# Nanobody variants against precorrin-2 dehydrogenase

The target was precorrin-2 dehydrogenase from Eubacteriales.

Target sequence: MEPYFPIFISLSGKKAVVIGAGAIACRRVKSLLPFGAEITVVAPEACGELELLAREGRIRLERRPYAPGDLSGAVIAVSAANDRAVNHGAFLEAKAAGIPISVADCKEESTFYFPGIAREGEVVAGVTASGSDHKLAKEAAAAVRECLRNFVESRESHGKTDHPGREPGKRPGSSPDETGAESN

Starting nanobody, numbered sequentially along the chain: EVQLVESGGGLVQPGGSLTLSCAASGFNVRDAFMAWYRQAPGKKRELVAGILVDGFTSYMDSVKGRFTISRDNAKNSVYLQMNSLRAEDTAVYYCATDTGDDNPKDENDPYDLWGQGTLVTVSS

This is the structural model for those sequences.
């Protein structure tokens, strides 16, 4: 197993280029936006949500095919076109320019893995299974999100409440519970 | 489990108002991209409004200024306030979410989870 080192990088005010504008590209764009990236999307056609984001000025959308040079000035790139040749071309440009790239349909061309992101307030966690187990990565990210929420709630609820949280007799259907009418 | 449940649809006259609700369970709406879609008879499903994790909202042109998407994190719910309704707003409205899964199962499916829909009929 090849080790991958997790890092956090600043994207605020920095150029990020996304090649492609379908469902995967849309997800990547939406994941990058909270981190302040200045996103340019290049594709001949874009899904409705990316069109709306562009109209509202939240991204720049270039409605044309990818061409060599389109990654110029990018701190990171994402290629998520539905055309292997386009994604491979973006990989070659990124490789030649030393630009970190995530290639959605080919982990072997990716120089970073786009992470599952968990955030709560100012706390951010990134999760990957190094591209080898999509289920594991999805489940781990969900577990991390729940853990962060519980952690933040614990910090916020440290006022003096002795509340027992008594859940009244909604039960049960059944049951009860304090004095022992359990099936066990 | 993880699910979305819409409510608030119904019959309304032109110029009227409705509020649609989408209750989420199994995840927090604050951590997710949420959207309303609609599908009119004989038409493709179309994006109506979206709200990003940071609260940024977007709307299709034909509803901008009339519809407002909002989120209530305490109730784990998303709303669509629809004002000045028109006959062309008649459709089944769906709540949808994109949880930001890094490895989506199907590149043609932009959202991971959909509600069952709620019918809005605008007629005199």
């Amino acid at each position: 197993m090849e080790p991958y080192f997790p890092i956090f990088i600043s994207l605020s005010g920095k150029k990020a280029v996304v090649i492609g504008a379908g469902a995967i590209a849309c997800r990547r764009v939406k994941s990058l936006l909270p981190f302040g990236a200045e996103i340019t999307v290049v594709a001949p056609e874009a899904c409705g949500e990316l069109e709306l984001l562009a109209r509202e000025g939240r991204i720049r959308l270039e409605r044309r095919p990818y061409a060599p040079g389109d990654l110029s000035g990018a701190v990171i790139a994402v290629s998520a076109a539905n055309d292997r040749a386009v994604n491979h071309g973006a990989f070659l440009e990124a490789k030649a320019a030393g630009i970190p790239i995530s290639v959605a349909d080919c982990k072997e061309e990716s120089t970073f893995y786009f992470p599952g992101i968990a955030r709560e307030g100012e706390v951010v966690a990134g999760v990957t299974a190094s591209g080898s187990d999509h289920k594991l990565a999805k489940e781990a990210a969900a577990a991390v999100r729940e853990c962060l929420r519980n952690f933040v709630e614990s910090r916020e609820s440290h006022g003096k409440t002795d509340h027992p949280g008594r859940e009244p007799g909604k039960r049960p259907g059944s049951s009860p519970d304090e004095t022992g009418a359990e099936s066990n | 489990e993880v699910q979305l449940v819409e409510s608030g649809g119904g019959l309304v006259q032109p110029g009227g108002s409705l509020t649609l609700s989408c209750a989420a369970s199994g995840f927090n709406v604050r951590d997710a991209f949420m959207a309303w879609y609609r599908q009119a008879p004989g038409k493709k499903r179309e994006l109506v409004a979206g709200i990003l994790v940071d609260g940024f909202t977007s709307y299709m042109d034909s509803v901008k200024g009339r519809f407002t998407i909002s989120r209530d994190n305490a109730k784990n719910s998303v709303y669509l306030q629809m004002n000045s309704l028109r006959a062309e707003d008649t459709a089944v409205y769906y709540c949808a979410t994109d949880t930001g899964d890094d490895n989506p199962k199907d590149e043609n499916d932009p959202y991971d989870l959909w509600g069952q829909g709620t019918l809005v009929t605008v007629s005199s």

All structures and outcomes here came from computed predictions rather than measurements.

## Trial 1: P104L

P104L, in CDR3, made the modelled interaction weaker than in the starting design. Proline had rested against target R27, whereas leucine only grazed target I24, and the pose shifted. In this background, proline may have helped seat the loop. The starting design remained the current lead.

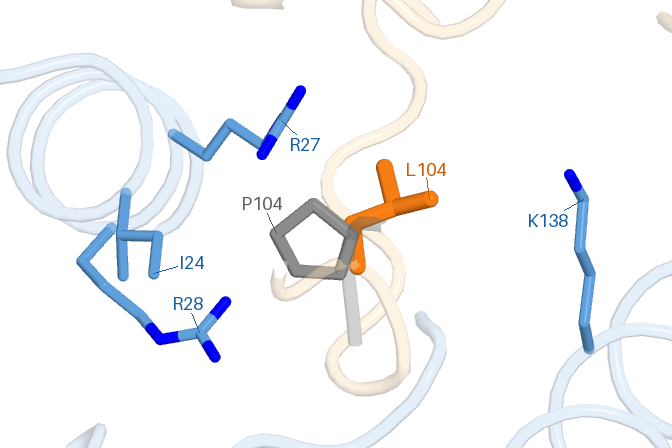
P104L near target I24, R27, R28 and K138, with the old side chain gray, the new one orange and target residues blue. Dashes in these pictures mark polar contacts in a single prediction; the description keeps to bonds found in a majority of the models.

## Trial 2: P104A

P104A caused a large predicted loss. Where proline had met target R27, no new contacts could be assigned, because the nanobody could not be placed reliably. Alanine's smaller surface and freer backbone may both have contributed.

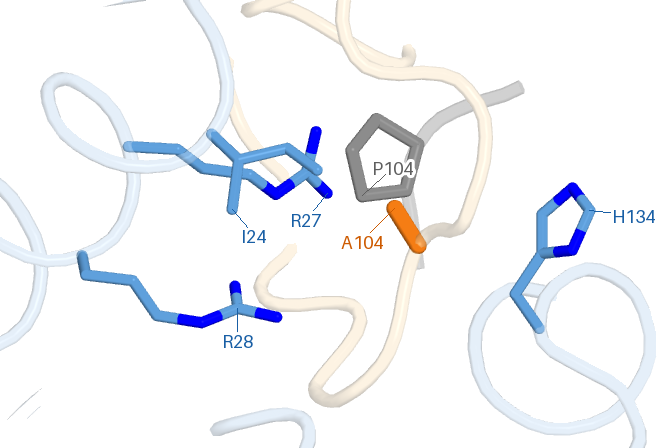
P104A with target I24, R27, R28 and H134.

## Trial 3: D102L

With D102L in CDR3, predicted affinity was lower. Aspartate had scarcely reached target R28, while leucine lay against target F114, P115 and G116 in an altered pose. The added nonpolar contact apparently did not make up for the rearrangement or the lost charge.

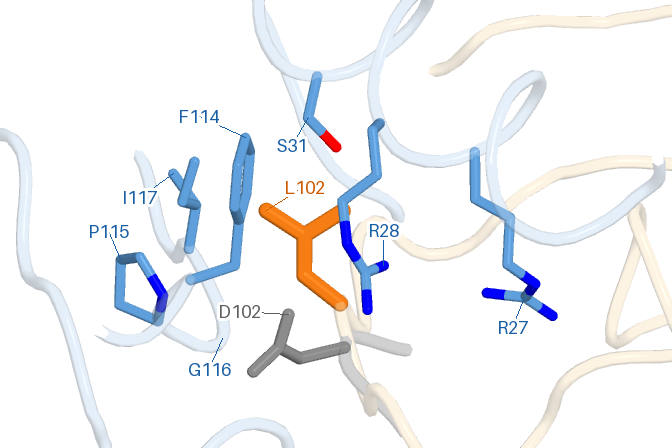
D102L with target R27, R28, F114, P115 and G116.

## Trial 4: P104V

The P104V variant was predicted to bind far worse than the current lead. Proline's contact with target R27 gave way to an uncertain binding mode. Valine is close to proline in size, so matching its bulk seemed insufficient.

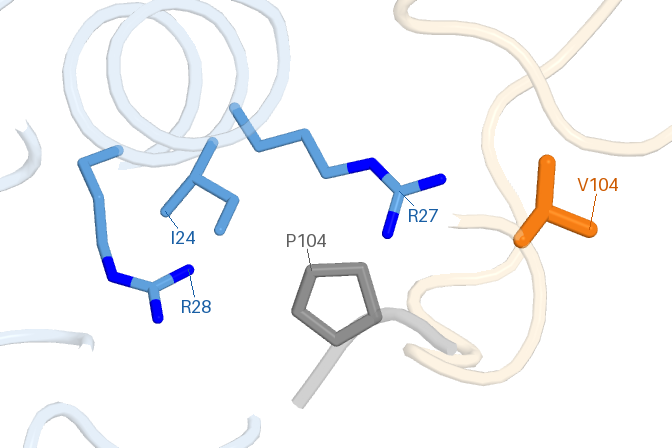
P104V laid onto the earlier design's pose, with target I24, R27 and R28.

## Trial 5: D98L

D98L, in CDR3, made the modelled interaction much weaker. Aspartate had sat against target R27 and formed salt bridges with both R27 and K30, while the leucine variant had no dependable pose. Pairing an acid with this basic helix was probably an important anchor.

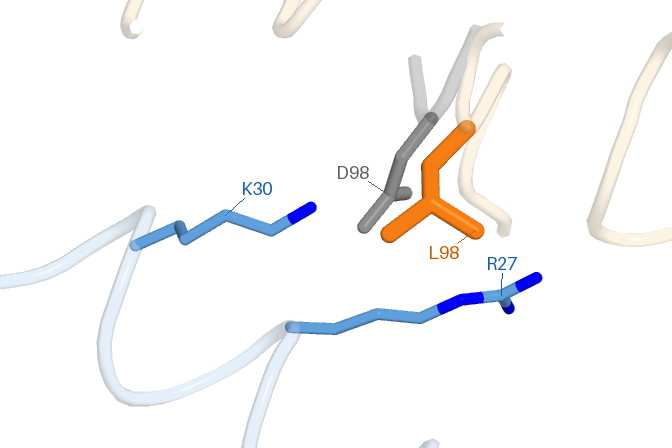
D98L laid onto the earlier design's pose, with target R27 and K30.

## Trial 6: F33L

F33L, in CDR1, left the nanobody far less likely to bind, by the model. Phenylalanine had leaned on target K30, but with leucine no reliable complex emerged. Leucine may have suited that lysine poorly, offering its charged tip neither an aromatic face nor a polar partner.

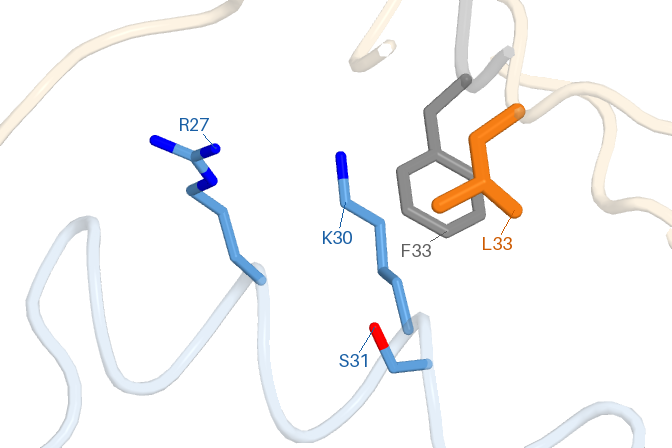
F33L with target R27, K30 and S31.

## Trial 7: F33D

F33D brought a predicted gain and became the current lead. Aspartate kept phenylalanine's contact with target K30 and added a salt bridge to it. Nearby, binder D31 gained a salt bridge with target R149. A complementary charge appeared to suit the lysine better than a hydrophobic side chain did.

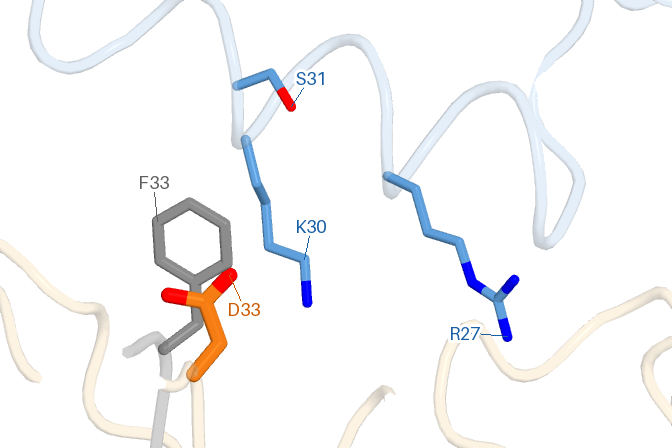
F33D with target R27, K30 and S31.

## Trial 8: P104L+D109S

Predicted affinity was higher with P104L+D109S, and both CDR3 mutations were carried forward alongside F33D. Binder P104 had by now settled against target A23 and I24, and leucine covered both while also reaching R27. Binder position 109 only brushed target A23 before and after, while binder D102 gained a salt bridge with target R27.

P104L alone had been a predicted loss in the starting design. The difference could have come from F33D, D109S or both, so neither new mutation could be credited separately.

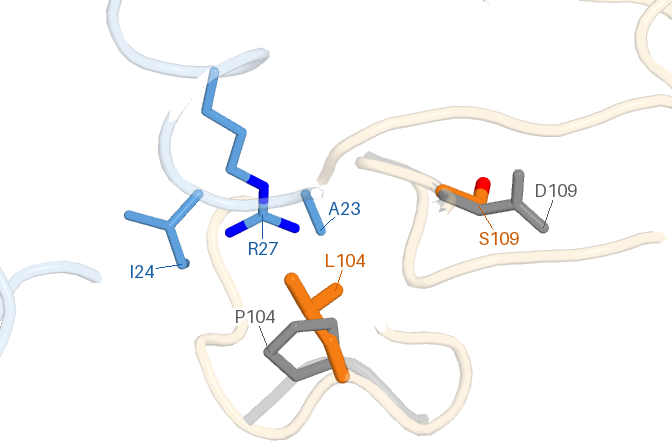
P104L+D109S with target A23, I24 and R27.

## Trial 9: D33Y

The D33Y variant was predicted to bind worse than the current lead. Tyrosine still lay against target K30 and hydrogen-bonded to its backbone, and binder P110 gained contact with target A23. The salt bridge from position 33 disappeared, however, and was probably worth more than these additions.

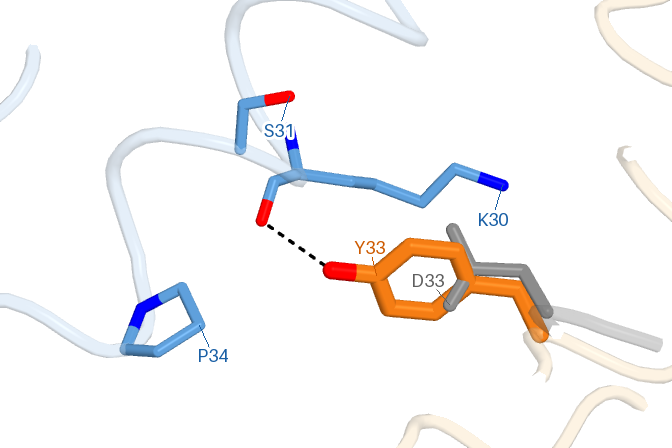
D33Y with target K30, S31 and P34.

## Trial 10: D101Y

A large predicted loss followed D101Y in CDR3. Aspartate had made a backbone hydrogen bond with target R27, whereas tyrosine rested on target K135. Salt bridges from binder D31 to target R145 and from binder D102 to target R27 also vanished, suggesting that the bulky ring disturbed more than its own site.

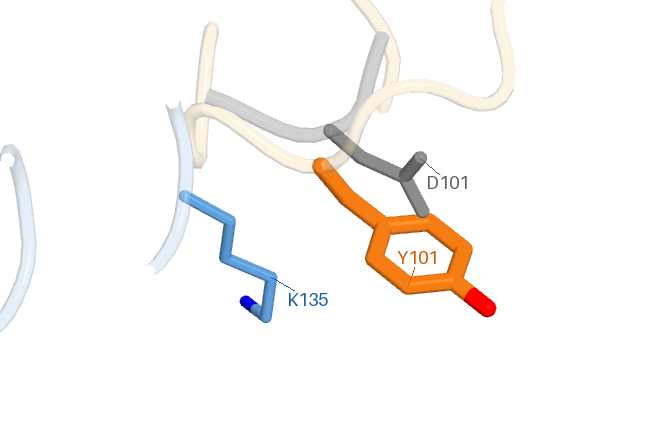
D101Y with target K135.

## Trial 11: S58E+P110L

S58E+P110L, pairing a framework mutation with one in CDR3, made the modelled interaction far weaker. Binder S58 had touched target L52, and P110 had met target C26 and made a backbone hydrogen bond with R27. The variant could not be positioned with confidence, and this trial alone could not separate the mutations' effects.

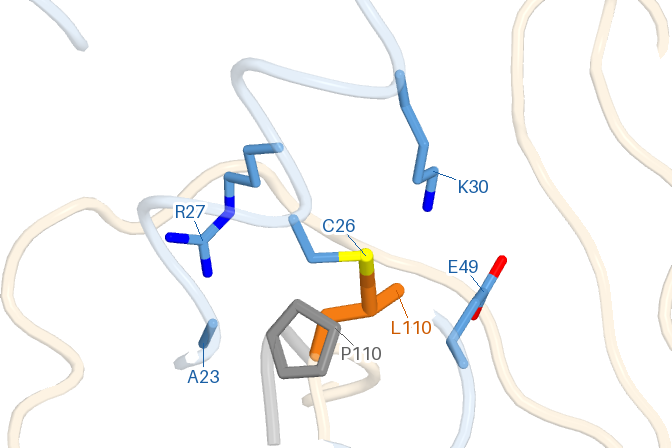
The P110L mutation of this pair, with target A23, C26, R27, K30 and E49.

## Trial 12: P110L

With P110L alone, predicted affinity was much lower than for the current lead. Leucine kept proline's contact with target C26 and the backbone hydrogen bond with R27, and also reached A23 and E49. Yet binder D112 lost its salt bridge with target R27, and binder D61 its packing against target R55.

Proline's rigidity may have held the loop in register. Since P110L sufficed for a large predicted loss, the effect of S58E remained unknown.

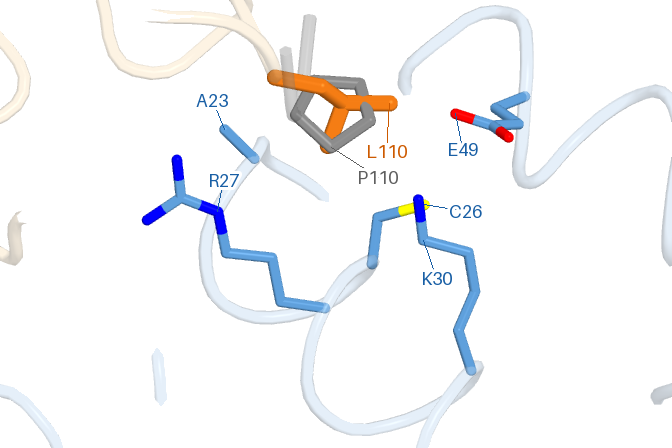
P110L with target A23, C26, R27, K30 and E49.

## Trial 13: D112Y

By the model, D112Y in CDR3 made binding far less likely. Aspartate had formed a salt bridge with target R27, while tyrosine found no consistent partner. Binder D54 also lost its salt bridge with target R58, so the acid at 112 may have helped steady the wider interface.

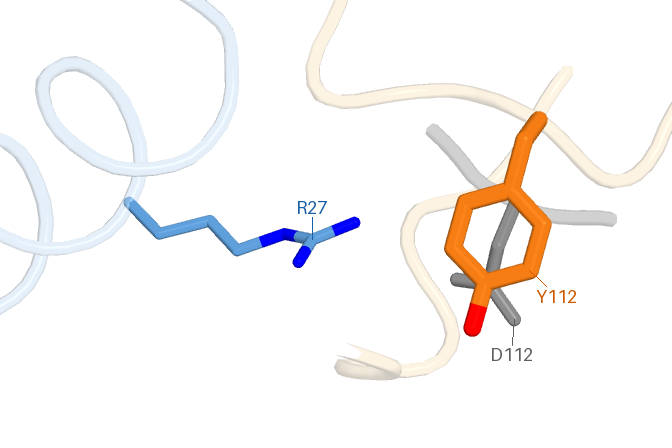
D112Y with target R27.

## Trial 14: S58L

The modelled interaction got stronger with the framework mutation S58L, which joined the current lead. Serine had contacted only target L52, whereas leucine spread across E49, L52 and L53 on the same helix. Fuller hydrophobic contact with those leucines probably outweighed the loss of packing between binder D61 and target R55.

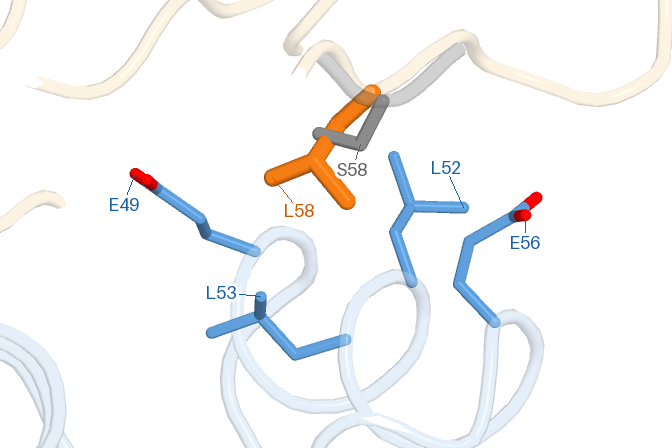
S58L with target E49, L52, L53 and E56.

## Trial 15: D102Y+L104W

D102Y+L104W, both in CDR3, produced a large predicted loss. Aspartate had formed a salt bridge with target R27 and rested against H134, but tyrosine only skimmed them. Leucine had covered target A23, I24 and R27, while tryptophan hardly reached target I24 and A104. Binder D101 also lost its backbone hydrogen bond with target R27. The aromatic pair may have been too bulky, though neither mutation was tested alone.

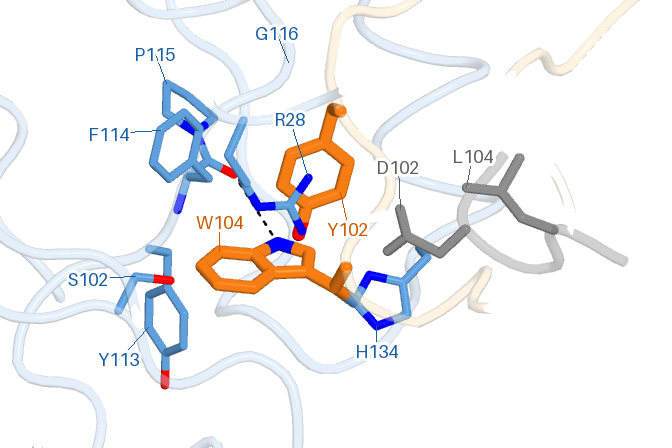
D102Y+L104W with the old binder laid onto the new pose, showing target R28, Y113, F114, P115, G116 and H134.

## The best design and what the target favored

The best design was the lead from trial 14, carrying F33D+S58L+P104L+D109S. It was predicted to bind far better than the start, and its interface was modelled with confidence.

Final sequence: EVQLVESGGGLVQPGGSLTLSCAASGFNVRDADMAWYRQAPGKKRELVAGILVDGFTLYMDSVKGRFTISRDNAKNSVYLQMNSLRAEDTAVYYCATDTGDDNLKDENSPYDLWGQGTLVTVSS

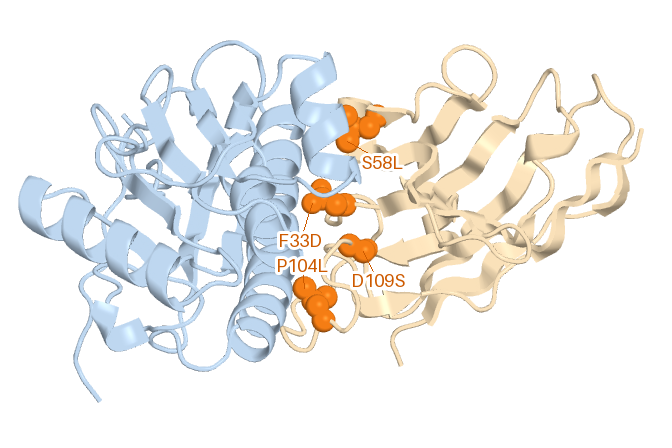
The whole final complex, with the target pale blue, the binder pale orange and side chains that differ from the start as orange spheres.

Above all, the predictions favored acidic side chains around the target helix bearing R27 and K30. In the final complex, binder D98, D102 and D112 formed salt bridges with R27, and binder D33 paired with K30. Binder D101 and P110 added backbone hydrogen bonds with R27, while binder Y111 hydrogen-bonded to target K30 and E49.

Leucine was favored at binder position 58, against target L52 and L53. At position 104 it fitted against target A23, I24 and R27, but was favored only in the company of D33 and S109. Further salt bridges joined binder R30, D31, D54, D61 and K64 to target E120, R149, R58, R55 and E56, respectively, although these binder positions were never varied.

The predictions argued against replacing the binder's aspartates at 33, 98, 101, 102 or 112 with the leucines or tyrosines tried there. They also disfavored alanine or valine at 104 in the starting background, the aromatic pair at 102 and 104, and leucine in place of P110. Extra hydrophobic contact was favored only where the charge network around target R27 and K30 stayed intact.